Engineer: A lone tyrosine is the only aromatic residue at this site on Altered inheritance of mitochondria protein 41, from Rhynchosporium.

The target sequence, possibly one domain of the protein, is: MRNKDTVRLRVVRSLLAQAKRASETKPIETDAQMLKVLTQNINANRDAAEEFTKSGRADLAEKEDQERAIMDEYKDSVPKVGEADLAAVRERIELVLKQLQEQLGGEFKRETVKVGDVLKRVLEGKEGEEILGKFERGEVVKVLMPMLKGTK

The starting minibinder, 82 residues long, is: SSEFDEEQEELYQLFNEVLDAIKAGDEEKAAELLARLLSRAPKNPNLLRAFPRLLLMLGNGEDVSESSDEDAREEFKAYISQ

Predicted structure:
């Protein structure tokens, strides 16, 4: 409806301004980065709506909620990094860990291996380029850390 | 192949208008046209798969002048042809 179109425009303008600021330092380049930005904005709108409600400004709280609903729609539409993508990263990590086990033998322990050494090998070559097309390095670390500690 | 139905043709025209606005440096018009394009998403769920790319193009407009319009158009066609 027309009211939704006005809210969409405000949301698009806000996201555009954020993307332009990010392009000066760390551009938004992956679906995971986009989901993070949308989630941060959704949380901010929720917090603002709570503050407006406490201040007796239900009109402003409603505006925040309308924007949040539009951003939820966009968040649901962003291609999620799927379980297949995560499984591929885990398989790459397991391959690297097995290679390290074979190279180092009994001295190799997942609990004490340097994360940076594993990460460097995981992100090398064509396979690393494909991973970095979908994930930030920090997201790869978040997948790697439980695998080193023996927890999922 | 130009086997678009009427709906797909309208979506492609809107997308081209977004690209034209980006190239003209008219960020407000590009944002309006993008919002109109995205309002079509309930009937065209694949359309929202293009949203992250379009948002980045709008944000990086002048800085991505080396990007090929043809690549962007082909990617959008693929999204709406699914």
């Amino acid at each position: 409806m027309r009211n939704k179109d006005t809210v969409r425009l405000r949301v698009v303008r806000s996201l555009l301004a954020q993307a332009k600021r990010a392009s000066e330092t760390k551009p938004i380049e992956t679906d995971a980065q986009m989901l993070k930005v949308l989630t941060q904005n959704i949380n901010a709108n929720r917090d603002a709506a709570e503050e407006f409600t406490k201040s007796g400004r239900a009109d402003l709280a409603e505006k925040e909620d309308q924007e949040r609903a539009i951003m939820d729609e966009y968040k649901d539409s962003v291609p999620k990094v799927g379980e297949a993508d995560l499984a591929a990263v885990r398989e790459r990590i397991e391959l690297v860990l097995k290679q390290l086990q074979e190279q180092l033998g009994g001295e190799f322990k997942r609990e004490t291996v340097k994360v940076g050494d594993v990460l460097k090998r995981v992100l090398e070559g064509k396979e690393g380029e494909e991973i970095l097309g979908k994930f930030e390095r920090g997201e790869v670390v978040k997948v790697l850390m439980p695998m080193l500690k023996g927890t999922k | 192949s130009s086997e678009f139905d009427e709906e797909q043709e309208e979506l492609y025209q809107l997308f081209n208008e977004v690209l034209d606005a980006i190239k003209a440096g008219d960020e407000e018009k590009a944002a309006e046209l993008l919002a109109r394009l995205l309002s079509r998403a309930p009937k065209n769920p694949n359309l929202l798969r293009a949203f992250p790319r379009l948002l980045l193009m709008l944000g990086n407009g002048e800085d991505v002048s080396e990007s090929s319009d043809e690549d962007a158009r082909e990617e959008f066609k693929a999204y709406i042809s699914q």

How do they meet?

Analyst: All structures and outcomes here are computed predictions, not measurements, and real binding may differ. The binder uses its second and third helices. Its L38, L48 and F51 gather around that tyrosine, target Y74, while its L34, A35, L55 and L58 cover a helical face bearing target L9, V12, L15 and L16. Each mutant is compared with the reference, the best design so far.

Engineer: What does A31L+G59Y do to the binder?

Analyst: Predicted affinity falls. Binder A31, in helix 2, grazes target L9, V12 and R13, and G59, in helix 3, grazes target L16, A19, K20 and S23. The mutant cannot be placed reliably. Larger side chains may crowd the interface, but neither swap can be blamed alone.

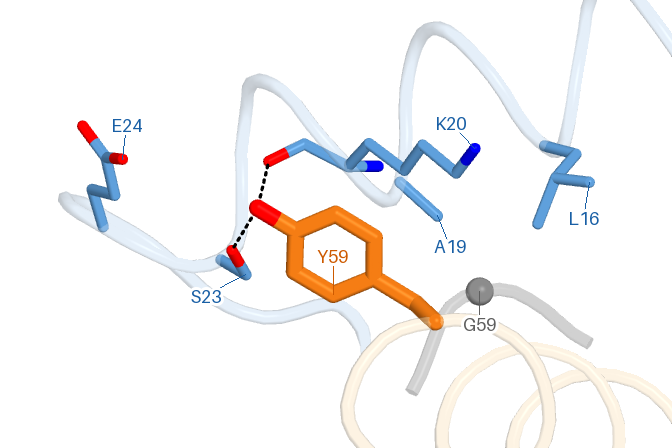
G59Y is shown with the old residue in gray, the new one in orange, and target L16, A19, K20 and S23 in blue. Here and below, any dashes link polar atoms that lie close in one sampled model; the text follows the consensus of the predictions, so the two can differ.

Engineer: And G59A by itself?

Analyst: It is expected to help. Where glycine makes only glancing contact, alanine rests against target A19, and binder E27 gains contact with target L16. The added methyl probably fills a small gap, and alanine also favors a helix more than glycine does. G59A enters the reference.

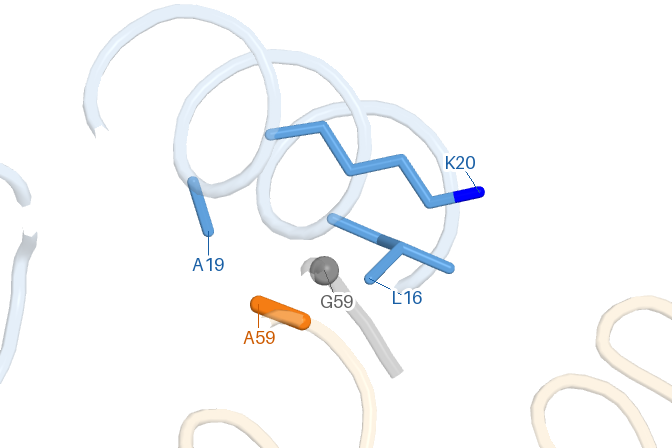
G59A is shown beside target L16, A19 and K20.

Engineer: How about E32D+A35L, both in helix 2?

Analyst: That scores far below the reference. Binder E32 lies against target L9 and now forms a salt bridge with R13, while binder A35 nestles against target R8 and L9. No dependable arrangement emerges for the mutant. Aspartate may be too short for the bridge, or leucine too large for alanine's space.

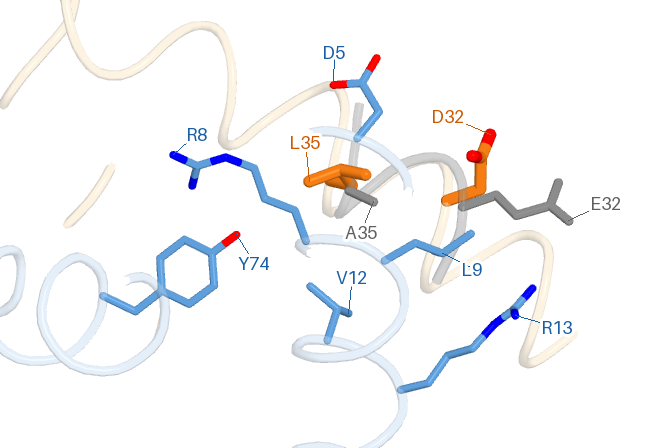
E32D+A35L is shown with target R8, L9, V12 and R13.

Engineer: What happens with E32V+N60H?

Analyst: The pair is expected to hurt. Valine keeps the contact with target L9 but has no charge to pair with R13. In helix 3, binder N60 has no consistent partner, and histidine only brushes target P27 and I28. The lost salt bridge is a plausible cost, though the swaps are not separated.

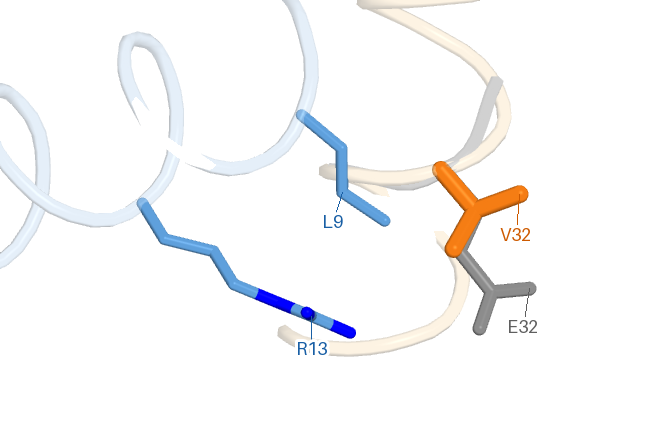
E32V is shown next to target L9 and R13.

Engineer: What about E27Y?

Analyst: It is predicted to destabilize the complex. Binder E27, in helix 2, leans on target L16 and makes a salt bridge with K20. Tyrosine holds neither contact and finds no lasting replacement, which suggests that a flexible acid suits this spot better than a neutral ring.

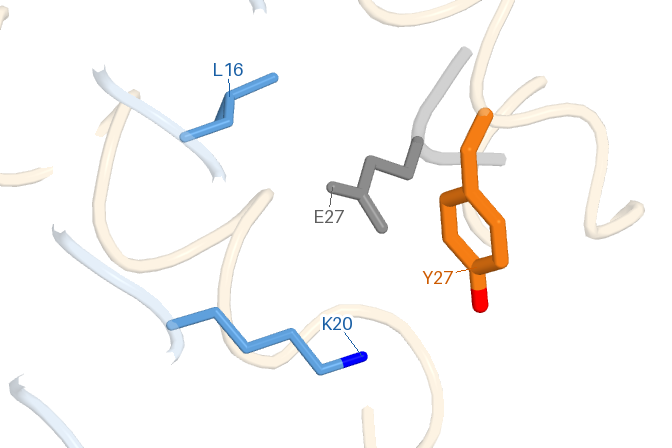
E27Y is shown near target L16 and K20.

Engineer: How does L38M+L55I fare?

Analyst: It scores below the reference. Binder L38 sits against target R8 and Y74, which methionine only skims. Binder L55 spans target L15, L16 and M34, whereas isoleucine retains just M34. Binder E27 also loses its contact with target L16. Both swaps remain hydrophobic, so shape is the likelier issue.

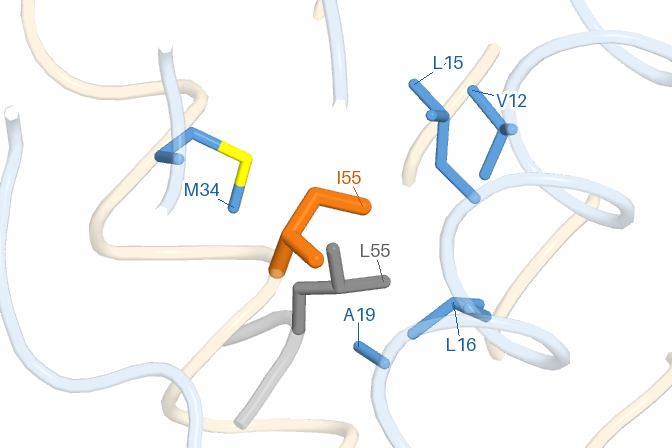
L55I is shown with target L15, L16 and M34, the old binder overlaid on the new pose.

Engineer: And E32P+L38A?

Analyst: Predicted affinity falls sharply. The swaps replace the side chains that meet target L9 and R13, and R8 and Y74, and the mutant's placement is too uncertain to assign new contacts. Proline may distort helix 2, since it cannot donate a backbone hydrogen bond, and alanine may leave a cavity beside the target's tyrosine.

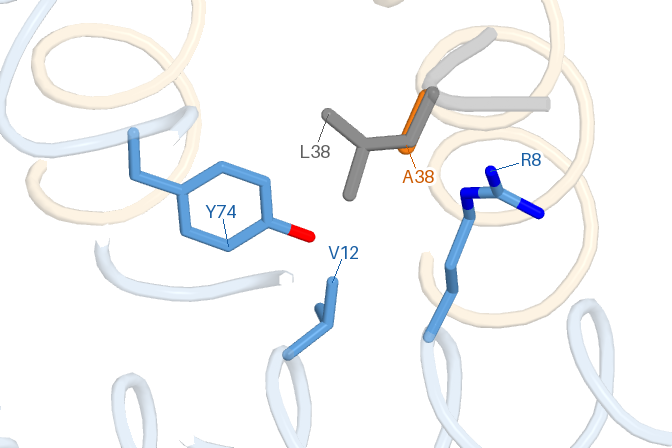
L38A is overlaid on the earlier design's pose, with target R8, V12 and Y74.

Engineer: What comes of S39N+L48F?

Analyst: It is expected to hurt badly. In the reference, S39 in helix 2 lightly touches target D5 and R8. Binder L48, in helix 3, now contacts target E73 and S77, with a backbone hydrogen bond to the latter. The mutant has no trustworthy placement, so contacts cannot explain the result, though a rigid ring at 48 may fit poorly.

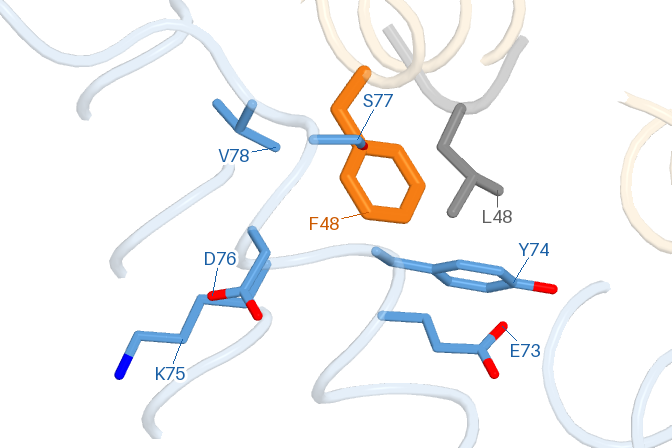
L48F is overlaid on the earlier design's pose, near target E73, Y74, S77 and V78.

Engineer: What does A31W do alone?

Analyst: Predicted affinity falls steeply. Alanine just reaches target L9, V12 and R13, and with tryptophan the binder settles into no clear position. Together with the earlier mutant containing A31L, this suggests there is little room between the helices here.

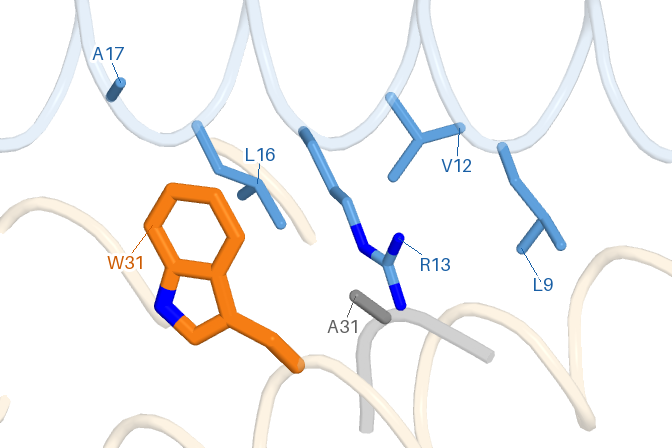
A31W is shown among target L9, V12, R13 and L16.

Engineer: How about L48K+L56M?

Analyst: That mutant scores below the reference. Lysine keeps the contact and backbone hydrogen bond with target S77 but loses E73. In helix 3, binder L56 meets the target loop at I28 and E29, and methionine extends this to T30 and M34. The wider contact may not offset the loss of leucine at 48, although either swap could be responsible.

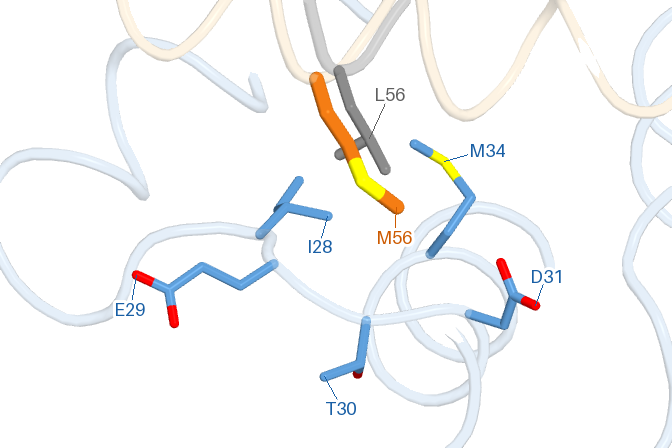
L56M is shown with target I28, E29, T30 and M34.

Engineer: And P52K+L58M, both in helix 3?

Analyst: Predicted affinity rises, and both swaps join the reference. Binder P52 contacts target V78. Lysine instead lies along target E29 and M34, hydrogen bonds to the E29 backbone and forms a salt bridge with D31. Methionine at 58 meets target L16, as leucine does. The binder also shifts, bringing its K43 onto target E73, P45 onto target P79 and L47 onto target Y74. Lysine's long chain and charged tip seem suited to this mixed oily and acidic patch, and removing proline may relax the helix, but the credit belongs to the pair.

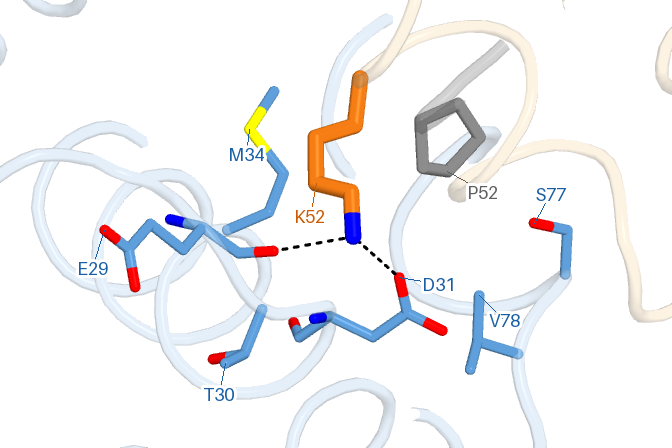
P52K is shown with target E29, D31, M34 and V78.

Engineer: What does A35N+R36E do in helix 2?

Analyst: It is predicted to destabilize the complex greatly. Asparagine preserves alanine's contacts with target R8 and L9 and adds hydrogen bonds to the backbone of D5 and L9. Binder R36 grazes target D5, while glutamate has no regular partner. The contacts alone don't explain so large a drop. Burying a polar amide may cost more than its bonds repay, and an acid near target D5 may be unfavorable.

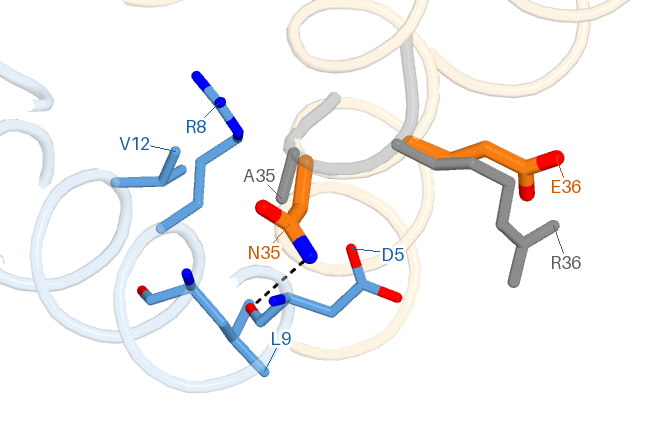
A35N+R36E is shown beside target D5, R8 and L9.

Engineer: What about K43M+L48K?

Analyst: It scores far below the reference. Binder K43, in a loop, has a salt bridge with target E73, which methionine trades for contact with Y74. Since the shift, binder L48 sits among target M34, L35, L38 and V78, and lysine keeps none of them. Binder S39 gains a hydrogen bond to target D5, but binder P45 and L47 lose target P79 and Y74, and binder R49 loses a salt bridge with target D31. A charge probably suits the hydrophobic pocket poorly, though K43M may contribute.

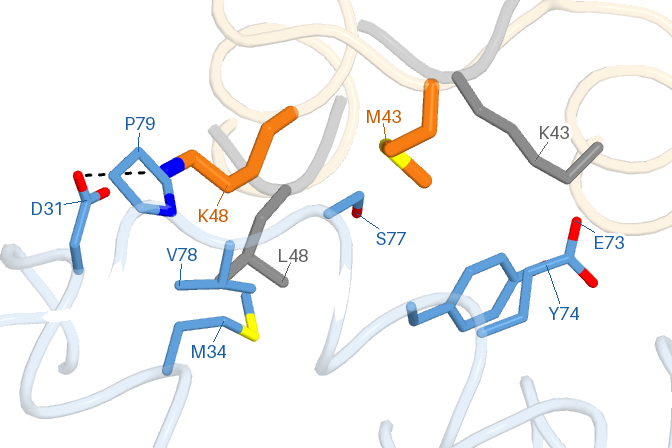
K43M+L48K is shown with target M34, E73, Y74 and V78.

Engineer: And L48V+K52V?

Analyst: Predicted affinity falls a long way. Valine at 48 leaves the pocket for target S77. Valine at 52 touches target D31 and M34, without lysine's salt bridge or hydrogen bond. Binder P45, L47 and F51 also lose target P79, Y74 and M34, respectively. Valine may lack the reach for either position, and its branching near the backbone is less favorable in helices.

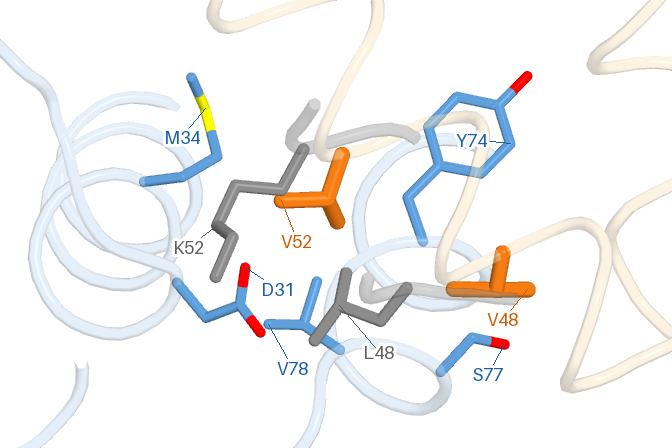
L48V+K52V is shown with target D31, M34, S77 and V78, the old binder overlaid on the new pose.

Engineer: How does E32R+L38F compare?

Analyst: It is expected to hurt considerably. Arginine retains glutamate's contact with target L9, and phenylalanine touches target R8 as well as leucine's current partner, Y74. However, binder L47 loses target Y74, and binder L48 loses target L35. The ring may displace helix 3, or arginine may be repelled by the target's nearby R13.

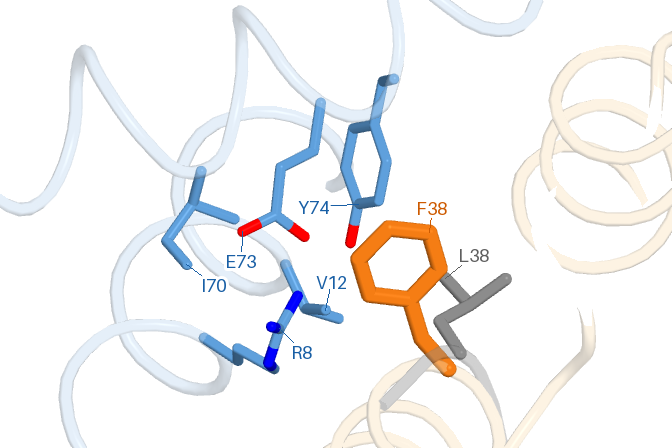
L38F is shown near target R8, V12 and Y74.

Engineer: What is the effect of S39E+F51I?

Analyst: It is predicted to stabilize the complex, and both swaps are carried forward. Binder S39 by now rests on target R8, whereas glutamate sits near the like charge of target D5. In helix 3, binder F51 contacts target L15, M34 and Y74, and isoleucine keeps only Y74. These contacts don't account for the gain. The smaller side chain might let its neighbors settle better, but neither swap is isolated.

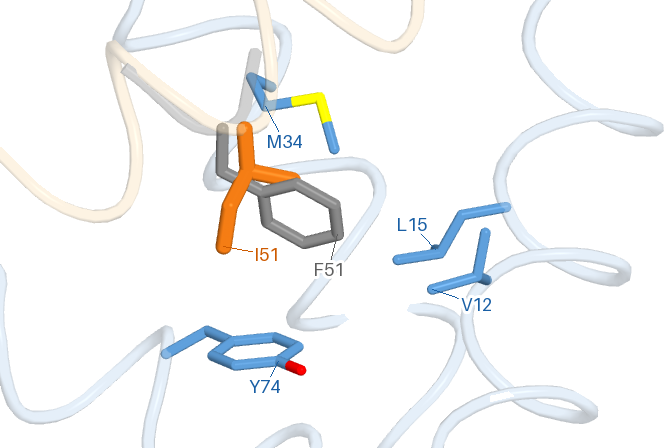
F51I is shown among target V12, L15, M34 and Y74.

Engineer: And K52L+L56M?

Analyst: Predicted affinity falls. Leucine keeps target M34 but gives up lysine's contact with I28, hydrogen bond to the E29 backbone and salt bridge with D31. Methionine covers target I28, T30 and M34, where binder L56 now only skims I28. Binder N60 gains a hydrogen bond to the target's I28 backbone, binder L48 exchanges target M34 and L35 for Y74, and binder L47 loses that tyrosine. As with valine at 52, the missing polar bonds are a plausible cause.

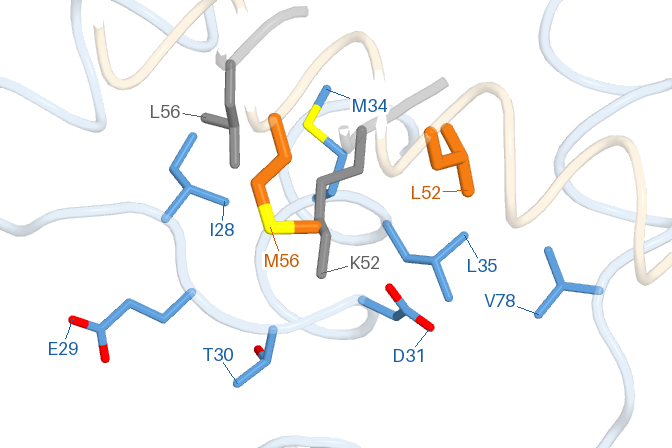
K52L+L56M is shown with target I28, E29, T30, D31 and M34.

Engineer: Which design comes out best overall?

Analyst: The one carrying S39E+F51I+P52K+L58M+G59A, which scores far above the start and has a confidently predicted interface.

Its sequence is: SSEFDEEQEELYQLFNEVLDAIKAGDEEKAAELLARLLERAPKNPNLLRAIKRLLLMMANGEDVSESSDEDAREEFKAYISQ

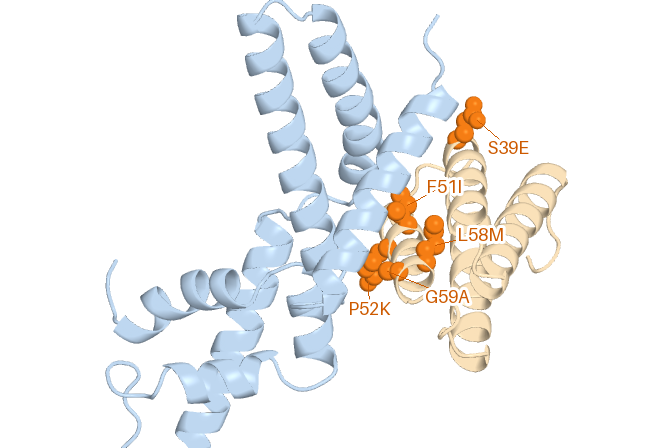
The whole final complex is shown with the target in pale blue, the binder in pale orange and the side chains that differ from the start as orange spheres.

Engineer: So what does this target want from a binder?

Analyst: The predictions favor a closely fitted hydrophobic center. Binder L48 occupies the pocket of target M34, L35, L38 and V78. Binder L38, L47 and I51 surround target Y74, and binder L34, L55 and M58 cover target V12, L15 and L16. Where the helices approach closely, at binder positions 31, 35 and 59, alanine is preferred.

Around that center, they favor long charged side chains: binder E27 for target K20, and binder R49 and K52 for target D31, with the lysine also bonding to the target's loop backbone. Binder E32 stays beside target L9, and binder K43 beside target E73.

They disfavor bulk at binder position 31 and tyrosine at 27. On the evidence of paired swaps only, they also argue against enlarging A35, replacing E32 or the leucines at 38, 48 and 55, and exchanging K52 for a hydrophobic residue. Extra contacts alone are a poor guide to predicted affinity, since several mutants that add them score below the reference.